Nanobody designs against a Chloropicon ubiquitin-conjugating enzyme E2

The site on this ubiquitin-conjugating enzyme E2 from Chloropicon posed a problem of mixed chemistry. A helix presented a phenylalanine and leucines among glutamates, and the neighbouring loops added further nonpolar and acidic side chains. A binder had to cover greasy surface while accommodating charges that are costly to remove from water.

Target sequence: MANIPRSFRLLEELERAEKGQVDGTISYGLDQEDDVNLVHWVASIMDRNGDLHSLKLECSPEYPNKPPKVYFTPRIDNKHVLPDGQVNTNFWMIKDWNSSYSIEKLLKAIRDNIILGRRM

Starting nanobody: QVQLQESGGGLEQPGGSLRLSCATSGVIYRIYIIGWYRQAPGKQRELVATFLPDGEIYYADFVEGRFTISRDNAKNTVYLQMNGLRPEDTAVYYCHAFLRSGANRLLEQYWGQGTQVTVSS

Predicted structure:
């Protein structure tokens, strides 16, 4: 397995975010610039009112083969959000994660299905 | 402002050796990735070897233990020691880095100009 892997993928995702090459309602980046393993991320998602919802993500050593863990900080009330703010692993994009997915794609799904309520 | 400059390419016989150097210049805030790609005529650029953010080293499968990447932080230089050269190693070798410059801290990719390696058939 020529694992160009995780570091290249996450740095390319970070570069996209920093250059504004992501959806305008979404931002994400490293929690700390000295995180050599690119583990701890922060994100914001804008809702319909223009208010920002803050999230933290954790990318395990198996990213992108496994999804990030995602937390609302602070939590929001939603059937897909656990008491500690974690987006439940039964959320469809996390449950059926594909290694071609990205942090941006996951945040867009969370925006559309949890924050904006487009489940209907 | 950040620049990468390769040297050490040339013509070799099969089985021979070359050592490539990549000097970095400019003010650097943090290097995440630095290493080597190559591109043969008519082919896509491919990763050869690189340091990853915590100092782990990656080698492409085709290297087969023949190449060794190393670095000298005092000289801001990364090396590729190439042994057991084969005609299929003929390519332009590029230094590549993912880094933040010290001036603006923007994360960017940097490429050197390339150095030609030719292994006679």
């Amino acid at each position: 397995m020529a694992n160009i892997p995780r570091s290249f993928r996450l740095l390319e995702e970070l570069e996209r975010a920093e250059k504004g090459q992501v959806d305008g309602t979404i931002s994400y980046g490293l929690d700390q610039e000295d995180d050599v393993n690119l583990v701890h991320w922060v994100a914001s998602i804008m809702d319909r009112n223009g208010d920002l919802h803050s999230l933290k993500l954790e990318c395990s050593p198996e990213y992108p083969n496994k999804p990030p863990k995602v937390y609302f900080t602070p939590r929001i009330d939603n059937k897909h959000v656990l008491p500690d703010g974690q987006v439940n692993t039964n959320f469809w994009m996390i449950k059926d994660w594909n290694s071609s997915y990205s942090i941006e794609k996951l945040l867009k799904a969370i925006r559309d299905n949890i924050i904006l309520g487009r489940r209907m | 402002q950040v620049q990468l400059q390769e040297s050490g390419g040339g013509l070799e016989q099969p089985g021979g050796s070359l050592r490539l150097s990549c000097a970095t210049s400019g003010v650097i805030y943090r290097i995440y990735i630095i290493g080597w790609y190559r591109q043969a005529p008519g082919k896509q650029r491919e990763l050869v070897a690189t340091f990853l953010p915590d100092g782990e080293i990656y080698y492409a499968d085709f290297v087969e233990g023949r190449f060794t990447i190393s670095r000298d932080n005092a000289k801001n230089t990364v090396y590729l020691q190439m042994n057991g050269l084969r005609p299929e190693d003929t390519a332009v070798y590029y230094c590549h880095a993912f880094l933040r410059s010290g001036a603006n801290r923007l994360l960017e990719q940097y490429w050197g100009q390339g150095t030609q390696v030719t292994v006679s058939s």

All structures and outcomes were computed rather than measured, each effect coming from a comparison of predicted interfaces. Residues were numbered sequentially along each chain, not by an antibody scheme. Every replacement was made in the binder, and each design was compared with the parent sequence, meaning the best design up to that point.

In the starting model, binder Y32, I33, H96, F98 and L107 lay against the target helix, around F8 and L11. Binder R100 and R105 formed salt bridges with target E18 and E33, respectively.

The first design combined P to R at position 53, in CDR2, with R to Y at position 100, in CDR3. The proline had rested on target S7 and V36, and the arginine had paired with target E18. Predicted binding was much weaker, and the starting sequence stayed the parent. Neither new residue could be placed reliably. Losing a snug proline or a charge pair could each have been costly, but their effects could not be separated.

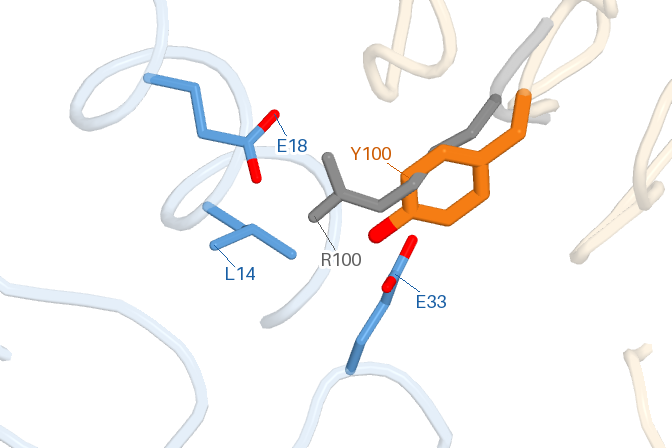
R to Y at binder position 100, with the old side chain in gray, the new one in orange and target L14, E18 and E33 in blue. Throughout, dashed lines are the polar contacts of just the one model drawn; the description keeps to bonds found in a majority of the models.

In CDR1, Y to R at position 32 replaced a ring that lay against target L11. This was predicted to impair binding and was dropped. The arginine still touched L11 and engaged target E33 through a salt bridge and a hydrogen bond to its backbone. Binder R30 also paired with E33, while binder R105 let go of it. The arginines may have competed for the same carboxylate, gaining too little to make up for the ring.

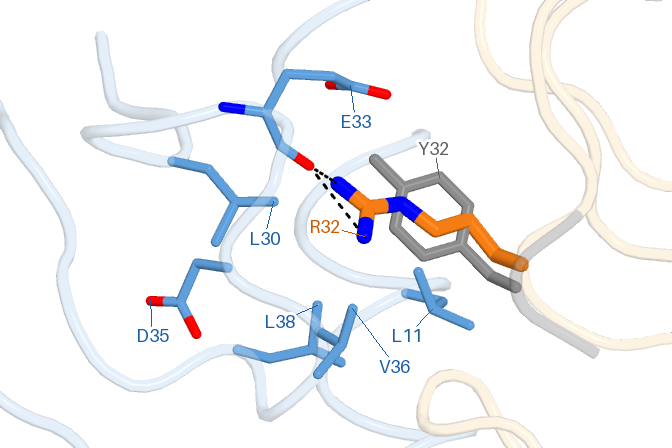
Y to R at binder position 32, shown with target residues including L11, E33 and V36.

The next design carried L to I at position 107, where the CDR3 leucine had contacted target L11, L14 and E15. It was predicted to improve binding and became the parent sequence. Isoleucine kept those contacts, and its backbone formed a hydrogen bond to target E18. Binder R30, Y37 and R100 gained packing against target D34, F8 and E33, respectively, although binder R105 lost its salt bridge. Branching nearer the backbone may have settled the loop into a better fit along the helix.

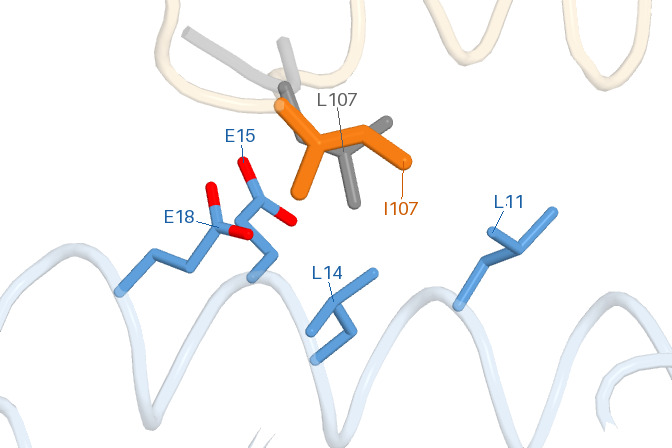
L to I at binder position 107, with target L11, L14, E15 and E18.

R to G at position 105 removed a CDR3 side chain that now only grazed target E18. Predicted binding was essentially unchanged, and the parent sequence was retained. Glycine made no lasting contact with the target, so the arginine had probably contributed little in this setting.

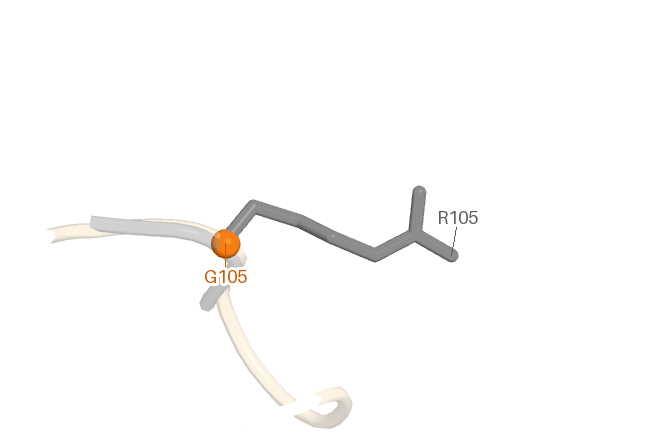
R to G at binder position 105, with no target residue near enough to be drawn.

D to N at position 54 neutralized a CDR2 residue that leaned on target V36. The replacement was expected neither to help nor to hurt, and it was not adopted. Asparagine stayed against V36 and added a hydrogen bond to target N37. Such a bond may merely have replaced one with water, leaving little net gain.

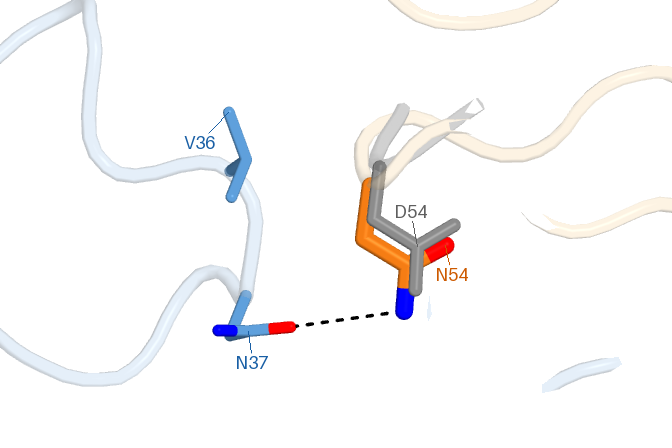
D to N at binder position 54, beside target V36 and N37.

Another design made the replacement P to N at position 53, where the ring had sat against target S7 and V36. It was predicted to weaken binding, so proline stayed. Asparagine formed hydrogen bonds to target S7 and the backbone of V36, and touched target L38. Binder R105 regained its salt bridge, but binder D54 came away from target V36 and binder I107 from target L11. The new polar contacts apparently did not compensate for the packing that a rigid proline had supported.

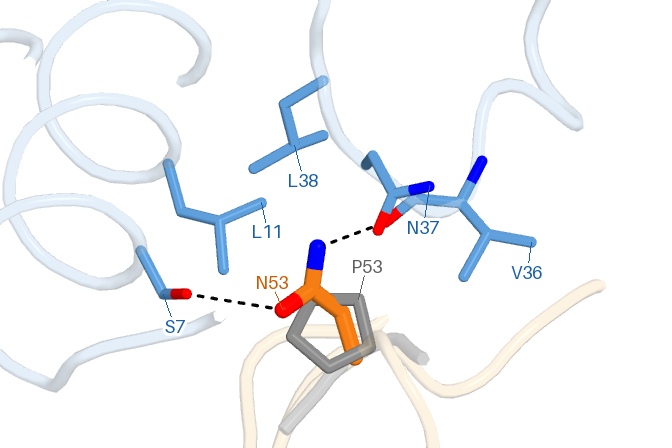
P to N at binder position 53, among target S7, L11, V36, N37 and L38.

I to L at position 33 rearranged a CDR1 side chain that touched target S7, F8 and L11. Predicted binding was about the same, and the parent sequence stood. Leucine reached the same residues. Binder F98 gained contact with target F8 as binder L47 and T50 lost it, which suggested an even trade in packing around that ring.

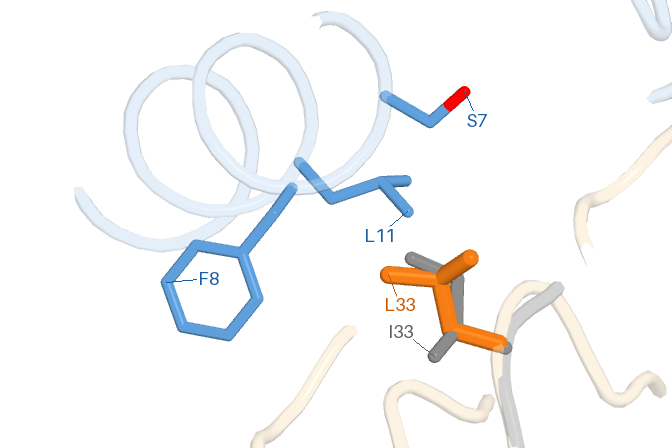
I to L at binder position 33, with target S7, F8 and L11.

Two CDR3 replacements came together in the following design, L to I at position 99 and L to I at position 106. The former leucine had no persistent contact with the target, and the latter lay against target E18. The pair was predicted to strengthen binding, and both were carried forward. Contacts at these positions were unchanged, but binder E108 gained a salt bridge with target K19. A subtle reshaping of the loop was a plausible cause, though neither replacement could be credited alone.

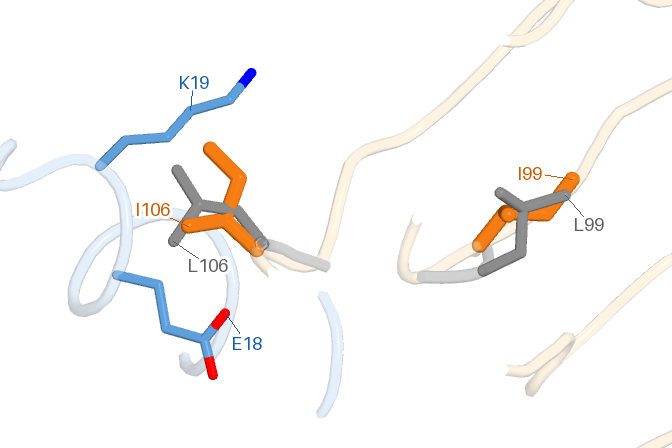
L to I at binder positions 99 and 106, with target E18 and K19.

Y to L at position 32 was then paired with R to D at position 100. In the parent sequence, the tyrosine touched target L11 and hydrogen-bonded to the backbone of target E33, while the arginine bridged target E18 and E33. This design was predicted to diminish binding greatly and was discarded. Leucine kept the L11 contact without the hydrogen bond, and aspartate put a negative charge beside E33. Packing on target V36 and L14 was also lost elsewhere. Exchanging attraction for repulsion probably mattered, but the missing tyrosine may have contributed too.

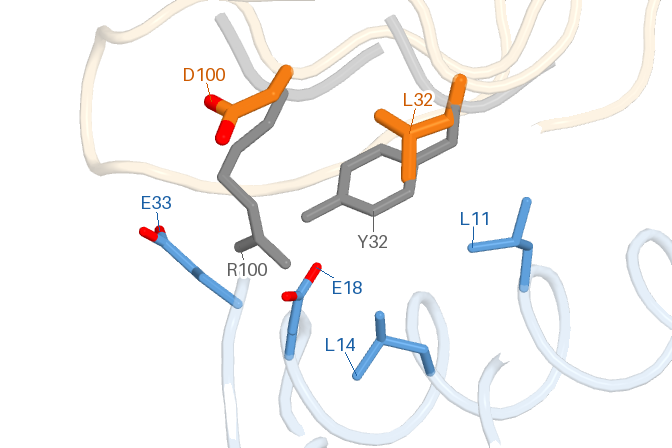
Y to L at binder position 32 and R to D at position 100, with target L11, L14, E18 and E33.

R to G at position 105 came up again, this time in a parent sequence whose arginine formed a salt bridge with target E33. Predicted binding hardly moved, and arginine was kept. Glycine only brushed target E18. The salt bridge seemed dispensable, perhaps because binder R100 already paired with the same glutamate.

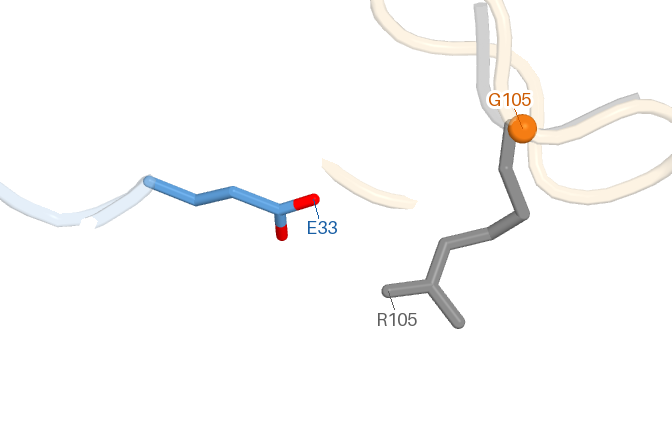
R to G at binder position 105, shown with target E33.

I to G at position 33 removed the side chain lying against target S7, F8 and L11. The replacement was predicted to boost binding, and this design became the parent sequence. Glycine scarcely reached F8, but binder L52 and F98 now packed against that ring. Binder Y37 lost contact with it, and binder E108 lost its salt bridge to target K19. Since isoleucine and leucine had performed alike, both may have occupied room that let neighbouring residues fit better once it was vacated.

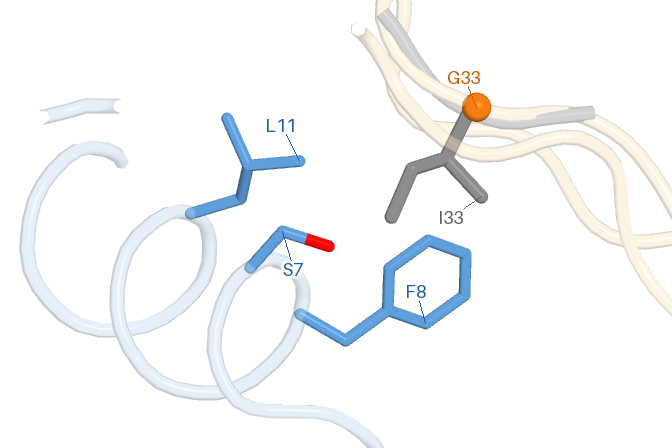
I to G at binder position 33, with target S7, F8 and L11.

In CDR3, F to N at position 98 put a small amide in place of a ring that spanned target F8, L11 and E12. Predicted binding was far weaker, and phenylalanine was retained. Asparagine reached only L11. Binder I107 picked up contact with L11 as well, while binder P53 separated from target V36. The likely cause was the loss of broad nonpolar cover over the helix.

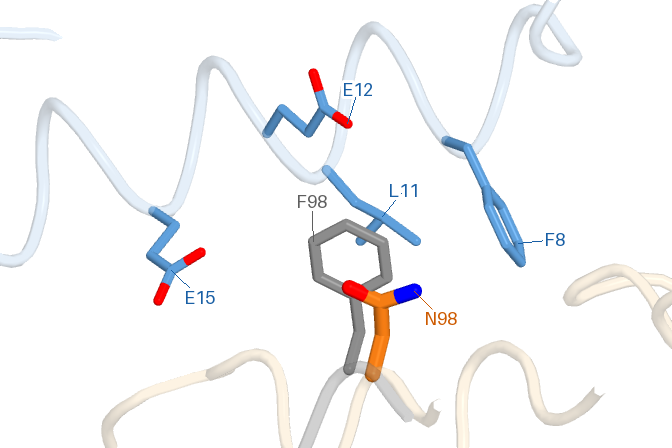
F to N at binder position 98, with target F8, L11, E12 and E15.

E to Q at position 108 took the charge off a CDR3 residue resting against target K19. It was predicted to leave binding much as it was and was not carried forward. Glutamine made the same contact. With the salt bridge already absent from the parent sequence, the charge presumably had little to offer.

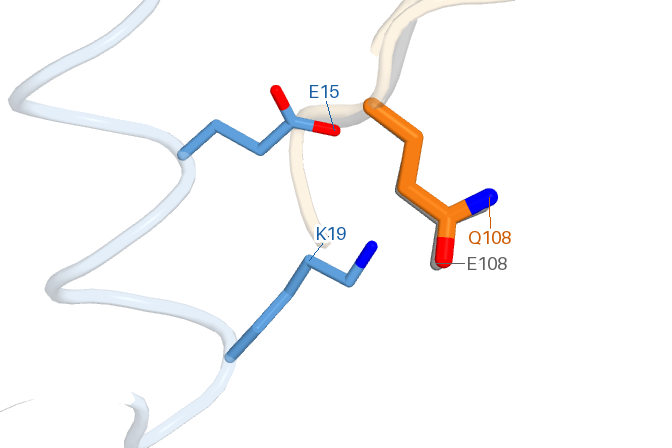
E to Q at binder position 108, near target E15 and K19.

A further design joined R to H at position 30, in CDR1, with Y to V at position 58, in CDR2. The arginine had only skimmed target E33 and D34, whereas the tyrosine had packed against target P5. Together they were expected to hurt binding, and neither was kept. Neither histidine nor valine held a stable contact with the target. Aromatic rings often stack well on proline, so losing the tyrosine was a plausible cause, as was losing a positive charge near the acidic loop.

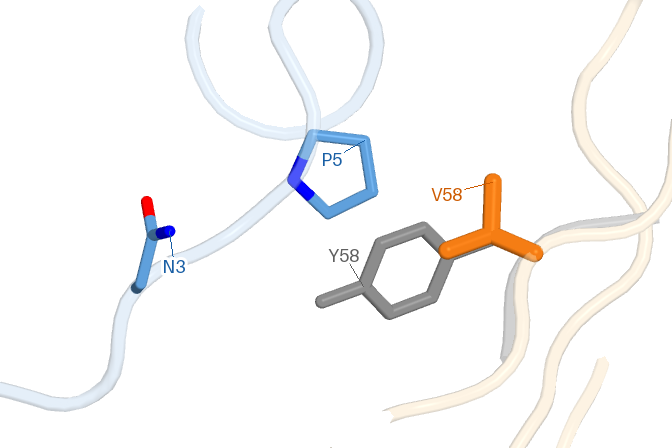
Y to V at binder position 58, with target N3 and P5.

F to Y at position 98 added a hydroxyl to the ring that contacted target F8, L11 and E12. Predicted binding was comparable, and the parent sequence stayed in place. Tyrosine still covered F8 and L11, though not E12. Set beside the asparagine result, this suggested that an aromatic ring over the nonpolar residues mattered more than contact with the glutamate.

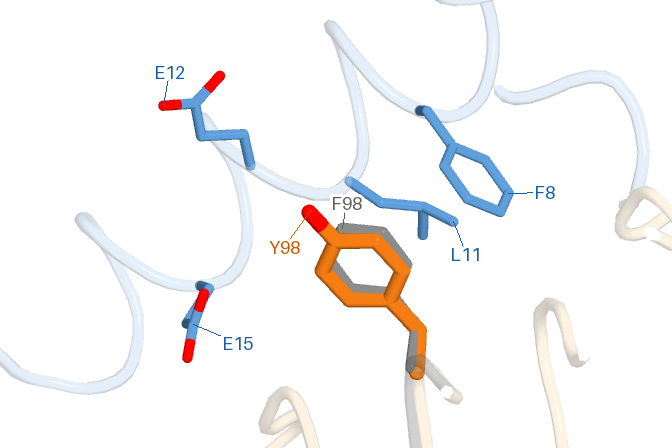
F to Y at binder position 98, with target F8, L11, E12 and E15.

F to Y at position 51 altered a CDR2 residue in only marginal contact with target F8. No appreciable change in binding was predicted, and the replacement was left out. Tyrosine remained just as peripheral, which probably gave its hydroxyl little chance to influence the interface.

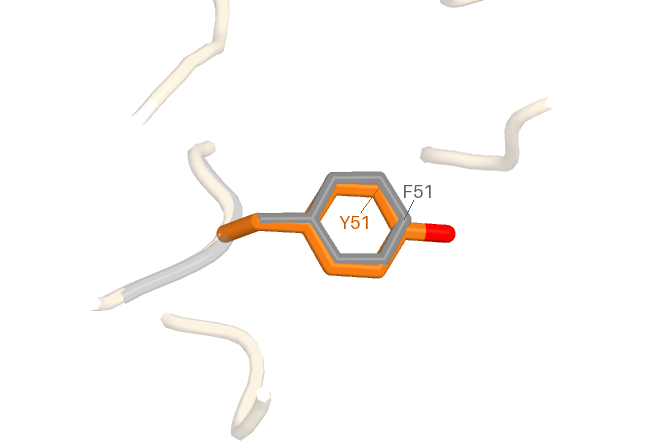
F to Y at binder position 51, with no target residue close enough to be shown.

The best design overall carried L to I at positions 99, 106 and 107, together with I to G at position 33. Its predicted binding was much stronger than that of the starting nanobody, and its interface was modelled with confidence.

Final nanobody: QVQLQESGGGLEQPGGSLRLSCATSGVIYRIYGIGWYRQAPGKQRELVATFLPDGEIYYADFVEGRFTISRDNAKNTVYLQMNGLRPEDTAVYYCHAFIRSGANRIIEQYWGQGTQVTVSS

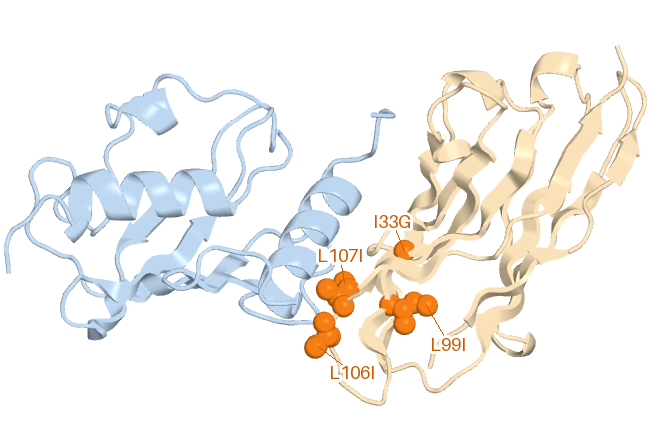
The whole final complex, with the target in pale blue, the binder in pale orange and side chains that differ from the start as orange spheres.

The predictions favored a binder that fitted nonpolar surface closely around target F8 and L11. They called for an aromatic ring, F or Y, at binder position 98, and preferred glycine to I or L at position 33, with binder Y32, T50, L52 and H96 completing the cover. Proline suited binder position 53, against target S7 and V36. Isoleucine suited binder position 107, along target L14 and E15, while the isoleucines at 99 and 106 were supported only as a pair. Binder R100, bridging target E18 and E33, and binder Y58, on target P5, also appeared worth keeping, although neither was replaced alone.

The replacements tried at binder positions 51, 54, 105 and 108 made little predicted difference. The predictions disfavored asparagine at binder position 53 or 98, arginine at 32 and, less certainly, an acidic residue at 100. On the whole they favored close packing on the helix with a positive charge between the target's glutamates, and did not reward extra hydrogen bonds or salt bridges gained at the expense of a well-seated ring.